Shaping a nanobody against a DUF1150 protein

The target, a DUF1150 domain-containing protein from Rhodobacterales: MTQEEVTTTEQKIVYIREVAVDDLPEEVQEQAEGLKTLYAIGGEDGEQLALARDRELAFIVARQNGMEPHSVH

The starting binder, a nanobody of 120 residues: DVQLVESGGGLVQPGGSLRLSCAASGFISSIEYMGWFRQAPGKEREFIGSINTRSGSTFYAVSEKGRFTISRDNSKNTLYLQMNSLRPEDTAVYYCAAIRNGPYVFTPYWGQGTLVTVSS

A model of the two together, with the target as the first chain:
């Protein structure tokens, strides 16, 4: 008889929001390669964890790091 | 900079299986994640799943859990999608994606797609 194991993972909630490239440090703006907006992965406390060039990418990065992403404005 | 070439698409009967490949070449040393998406006619592009290229850890969209398996051949820099128990609603263009970890910003690279048609 095979016993099924239920795994529950508590995930850190993060928020994906648009940020204006003009509001970022100059070295970050260089990596935007002409885009006007990027997508920030931020924690519940407002800490910015990462930036991504599109929303779908931000979701992948968050989920691959054990986080639960939600879009916000 | 990074080139992604999908292959393995084609016509398959319902209930059948198909294995897609995505060969990565170019400057791949900083690619941290790879993944699969699909887009059916008239629908938005849908995330299927992803893999961390260093740890091998995978994540799947809930709707696809159990039928699709993502794997990677480290020696050939090739990502695979094994699709089983295919249904007509799986008909779509399947895209490979690679995600570069830059100093500040994660950057995507996309393949051109490979068509999968599930029909009698």

The site combined a target strand carrying A50, L51 and A52, the adjoining loop residue R53, nearby L38, and helical stretches at E27 to A32 and E56 to N65. The binder's third complementarity-determining region (CDR3) lay along the strand and reached both stretches, while CDR1, CDR2 and the framework met the second. Residues are numbered sequentially along each chain, without an antibody numbering scheme. Every structure and binding outcome here came from computation rather than experiment.

The first design carried F106W in CDR3, which weakened the predicted association relative to the starting binder. F106 had packed against target A50, A52 and V61, with its backbone hydrogen-bonded to those of L51 and R53. With tryptophan, the binder could not be placed reliably, perhaps because the double ring fitted this space poorly. F106 was retained.

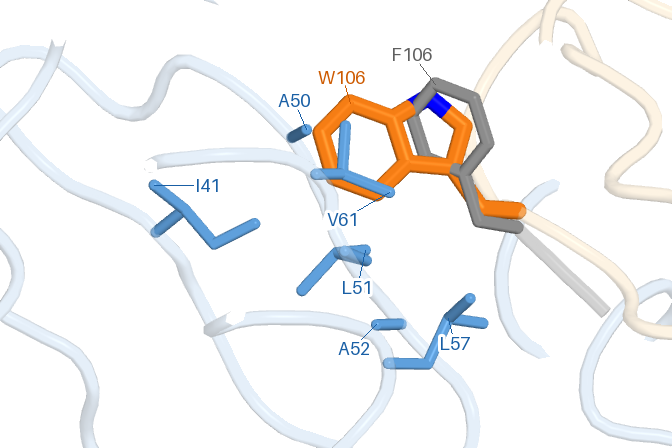
Binder mutation F106W near target A50, L51, A52 and V61, with the old side chain in gray, the new one in orange and target residues in blue. Each close-up shows one of several predicted models, with close polar atoms joined by dashes; the text goes by what most predictions agree on, which may be fewer bonds.

I99R, also in CDR3, was expected to lower affinity and was set aside. I99 had rested against L57 and I60 on the target helix, and the mutant had no dependable pose. A charged side chain was probably a poor partner for these two hydrocarbon residues.

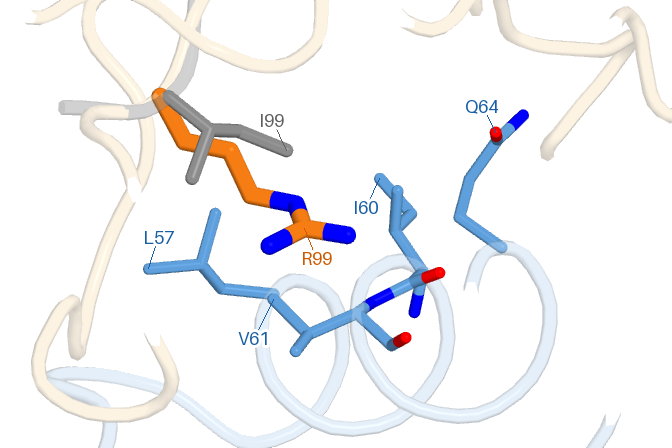
I99R laid onto the earlier design's pose, beside target L57, I60, V61 and Q64.

Upon N52G in CDR2, the complex was predicted to form more readily. The asparagine had only grazed target Q64, whereas glycine made a backbone hydrogen bond to it. Removing the side chain may have let the main chain approach Q64. Although binder Y104 lost its backbone hydrogen bond to target Q31, this became the best design so far.

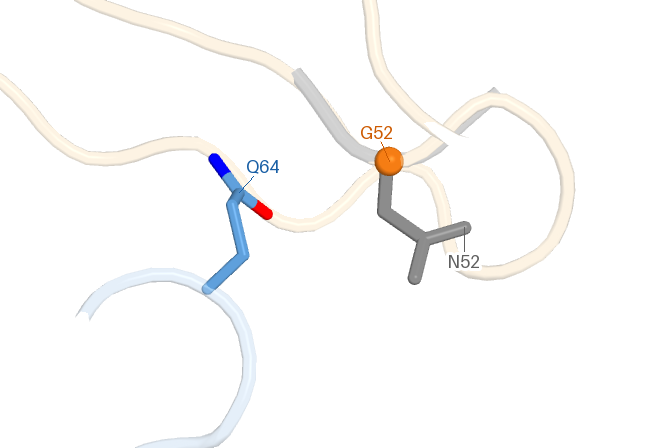
N52G beside target Q64.

Pairing P103L with V105I in CDR3 was, by prediction, a neutral change. Isoleucine kept the valine's packing against target Q31, L38, L51, A52 and R53 and also reached V28 and A32. Leucine, however, only brushed target Q31, where proline had packed. A gain may have offset a loss, or neither may have mattered much. Neither mutation was kept.

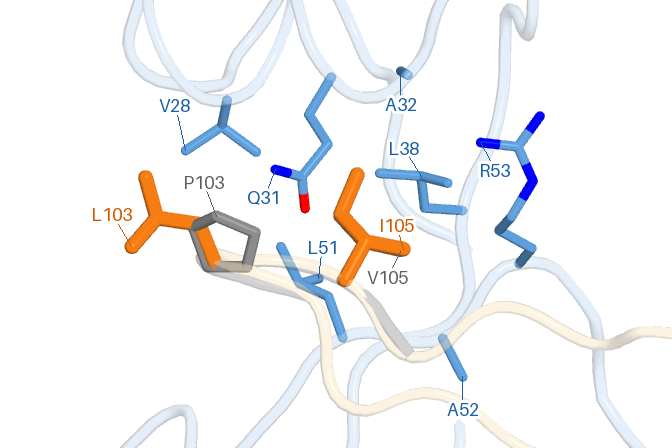
P103L and V105I among target V28, Q31, A32, L38 and L51.

Together, G102L and Y104T destabilized the modelled complex and were dropped. In CDR3, G102 had made no lasting contact, and leucine scarcely reached target Q31. Y104 had covered target E27, V28 and Q31, while threonine packed only against V28, though it hydrogen-bonded to Q31. The new bonds may not have repaid the loss of the broad ring, but replacing a flexible glycine could also have been costly.

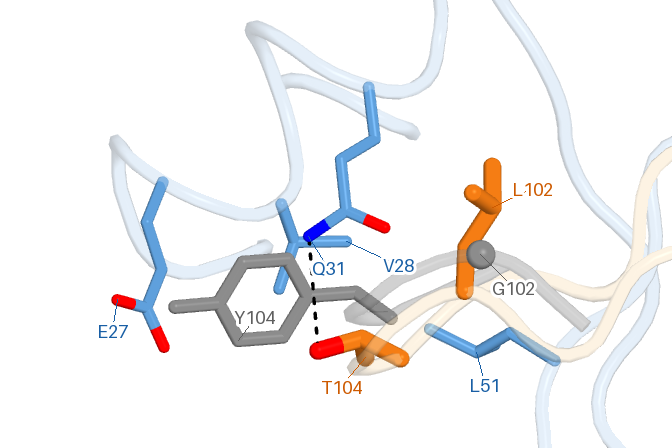
G102L and Y104T near target E27, V28 and Q31.

Relative to the best design so far, S57D with F59M in CDR2 weakened the computed association. Binder position 57 remained at the fringe of target Q64. Methionine preserved the phenylalanine's packing against target R63 and extended it to Q64. These contacts did not explain the decline, and both mutations were discarded.

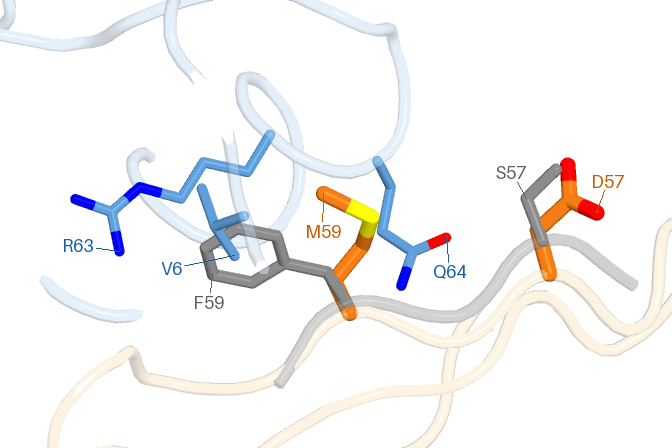
S57D and F59M near target R63 and Q64.

T107S in CDR3 was expected to raise affinity. Serine, which is threonine without a methyl group, packed against target R53 as its predecessor had, while binder V105 ceased to pack against target Q31. Losing the branch may have eased the loop's conformation, but the contacts offered no clear reason for the gain. T107S joined N52G in the best design so far.

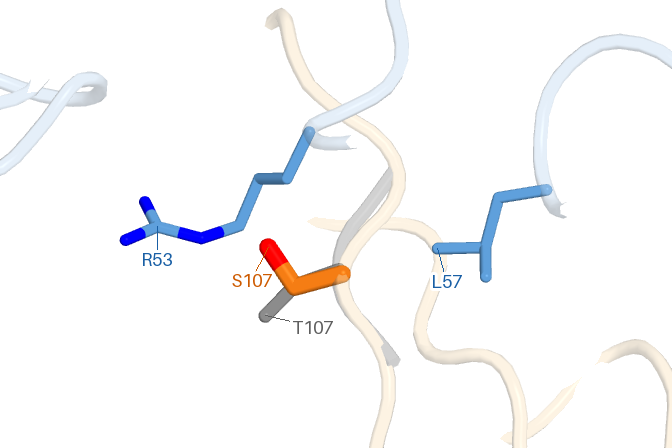
T107S beside target R53 and L57.

Upon F106L, the complex was predicted to form far less readily, so phenylalanine stayed. Its ring had lain against target A50, A52 and V61, and no trustworthy arrangement emerged with leucine. Since tryptophan had also fared poorly, hydrophobicity alone seemed insufficient here. The small target alanines may have left a surface suited to a flat ring of a particular size.

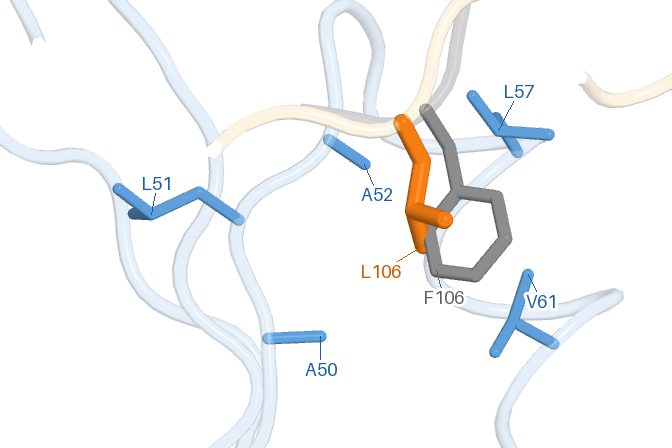
F106L among target A50, L51, A52 and V61.

Y104F amounted to a setback in predicted binding and was not adopted. Phenylalanine retained the packing against target E27, V28 and Q31 and even restored the backbone hydrogen bond to Q31, so the contacts left the loss unexplained. The tyrosine hydroxyl may simply have suited this partly polar surface better than a bare ring.

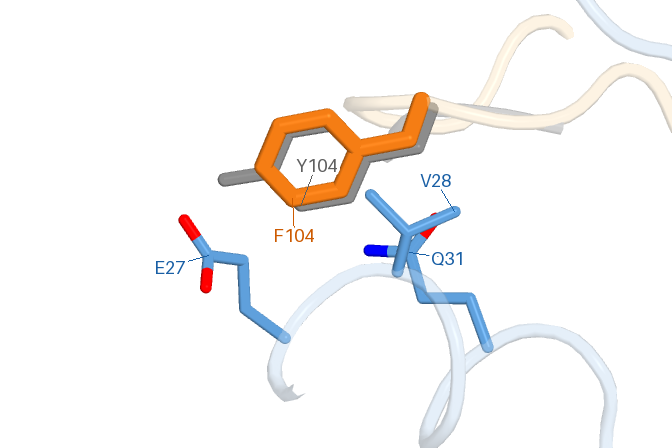
Y104F beside target E27, V28 and Q31.

Combining S50M with F106H greatly destabilized the modelled complex. Binder S50, in CDR2, had formed side-chain and backbone hydrogen bonds with target Q64, and F106 had sat on the target strand. The double mutant could not be positioned with confidence. Methionine removed a small hydrogen-bonding group and histidine brought a polar ring to a nonpolar patch, so either could have been responsible. Both were rejected.

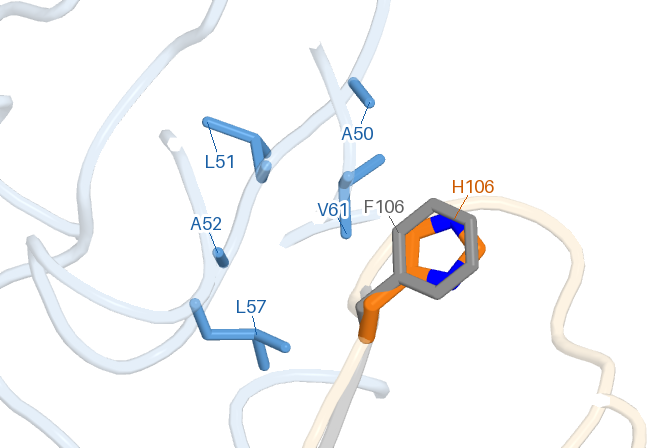
F106H among target A50, L51, A52 and V61.

Compared with the best design so far, P103Y with V105G sharply weakened the predicted association. V105 had nestled among target L38, L51, A52 and R53, but glycine only skimmed L51 and A52. Tyrosine replaced the proline's packing against target Q31 with glancing contacts along that helix. Binder Y104 also lost its packing with target E27, as did P108 with target R53. Emptying position 105 plausibly loosened the loop, although P103Y may have contributed. Neither was carried forward.

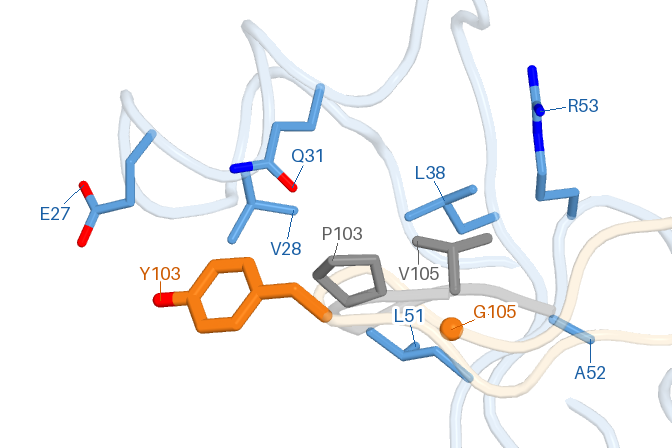
P103Y and V105G near target Q31, L38, L51, A52 and R53.

I99Q was expected to lower affinity severely, and isoleucine was retained. Its packing against target L57 and I60 gave way to a model with no reliable pose. Glutamine is polar but uncharged, so the earlier difficulty with arginine probably went beyond charge: neither could reproduce the compact, nonpolar shape of isoleucine.

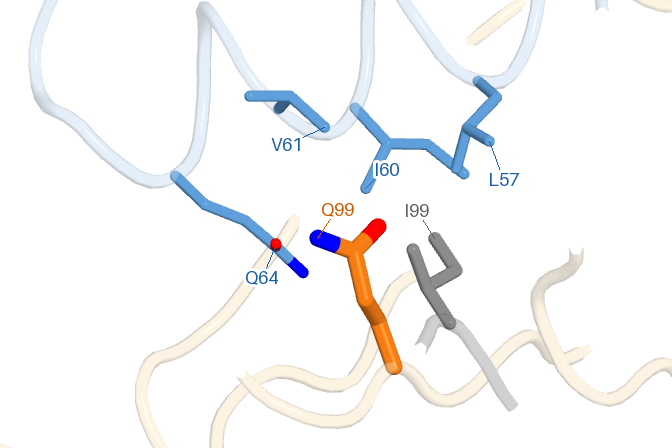
I99Q beside target L57, I60, V61 and Q64.

With P108D in CDR3, the computed complex formed much less readily. Proline had packed against target R53 and L57. Aspartate kept the L57 contact and formed a salt bridge with R53, and gains elsewhere included a salt bridge between binder R45 and target D54. However, binder F106 lost its packing against target A52 and its backbone bond to R53, and binder S107 no longer packed against R53. Proline's rigidity may have held the loop against the strand, a role that added charge pairs could not replace. P108 stayed.

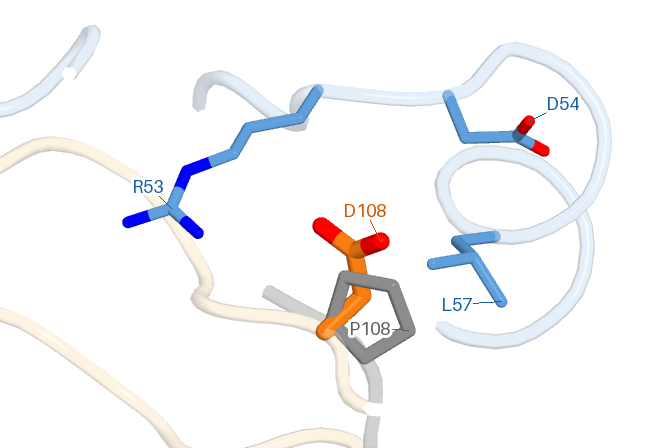
P108D beside target R53, D54 and L57.

G52Y was a major predicted setback. Glycine had supplied a backbone hydrogen bond to target Q64, whereas tyrosine left the binder's placement uncertain. Glycine had now outperformed both asparagine and tyrosine, suggesting that this position had little room for a side chain or needed an unusually flexible backbone. G52 was kept.

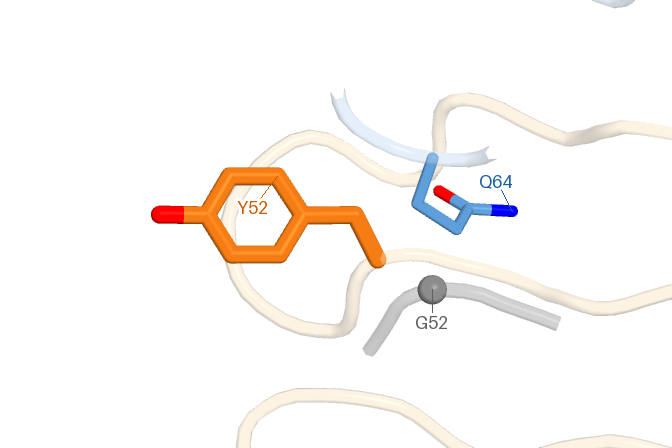
G52Y beside target Q64.

I99L and Y104I together strongly destabilized the predicted complex and were abandoned. I99 had contacted target L57 and I60, and Y104 target E27, V28 and Q31, but the new contacts could not be assigned reliably. Leucine is as nonpolar as isoleucine, though differently branched. Because the ring at 104 was removed at the same time, the design could not show whether leucine alone was tolerated.

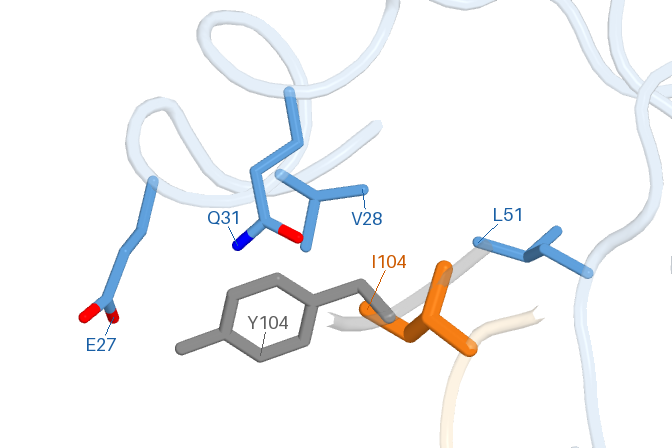
Y104I near target E27, V28, Q31 and L51.

Relative to the best design so far, V105Y with F106Y strengthened the modelled association. Y105 kept the valine's contacts with target L38, L51, A52 and R53, added packing against Q31 and A32, and hydrogen-bonded to the Q31 backbone. Y106 preserved the phenylalanine's packing and its backbone bonds to target L51 and R53. Meanwhile, binder P103 and S107 stopped packing against target Q31 and R53, respectively. The new contacts arose at 105, but neither mutation was tested alone, so the credit belonged to the pair. Both were carried forward.

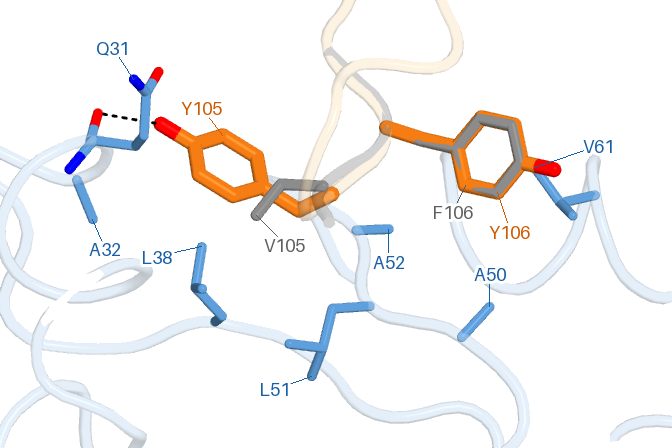
V105Y and F106Y among target Q31, A32, L38, A50, L51, A52 and V61.

T53V in CDR2 was expected to leave affinity intact. Neither threonine nor the similarly shaped valine made a persistent contact with the target, which probably explained why exchanging a hydroxyl for a methyl mattered little. The binder kept T53.

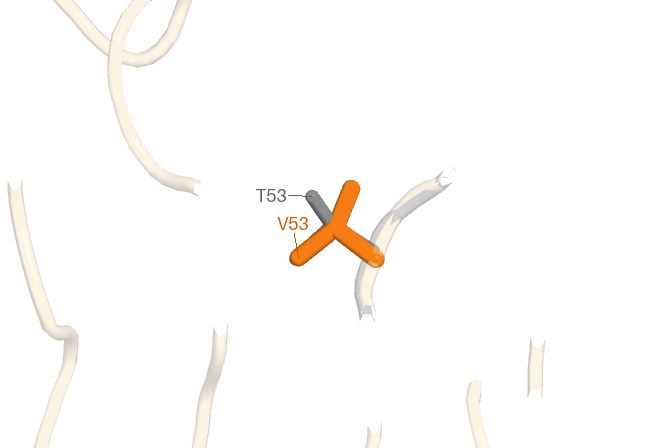
T53V, with no target residue close enough to be drawn.

Upon S50Q, the complex was predicted to form far less readily. Glutamine gave up the serine's hydrogen bonds to target Q64, bonding instead to the backbone of I60 and packing against I60 and R63. Binder Y33 gained packing against target I60, while Y106 lost its packing against target A50. The longer side chain seemed to trade a well-matched polar contact for less useful ones, and serine was retained.

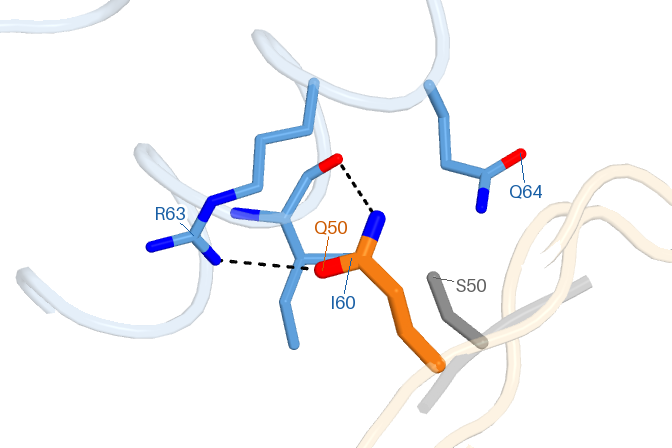
S50Q beside target I60, R63 and Q64.

The best design overall combined N52G, V105Y, F106Y and T107S, and was predicted to bind far better than the starting nanobody, with a confidently modelled interface.

Its sequence: DVQLVESGGGLVQPGGSLRLSCAASGFISSIEYMGWFRQAPGKEREFIGSIGTRSGSTFYAVSEKGRFTISRDNSKNTLYLQMNSLRPEDTAVYYCAAIRNGPYYYSPYWGQGTLVTVSS

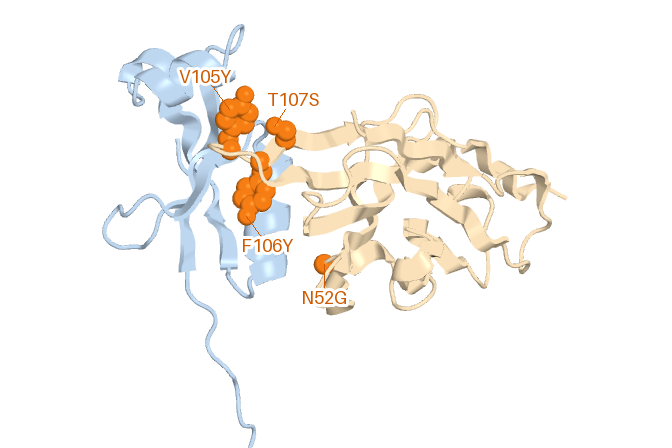
The whole final complex, with the target in pale blue, the binder in pale orange and the side chains that differ from the start as orange spheres.

Against this target, the predictions favored a CDR3 that paired its backbone with target L51 and R53 and covered the surrounding surface with aromatic rings. In the binder, that meant phenylalanine or tyrosine at 106, a substantial side chain at 105 (best as tyrosine alongside Y106) and tyrosine at 104. Isoleucine at 99 and proline at 108 suited the nonpolar patch around target L57, and serine was preferred to threonine at 107. Near target Q64, the predictions favored small hydrogen-bonding residues, namely binder S50 and G52. Binder Y33, F37, F47 and F59 also lined that helix, although none was varied alone.

The changes to avoid, by the same predictions, were polar residues at binder position 99, bulk at 50 or 52, tryptophan or leucine at 106, aspartate at 108 and replacement of Y104. Extra contacts, even salt bridges, did not improve computed binding when they came at the expense of the backbone pairing or the hydrogen bonds to target Q64.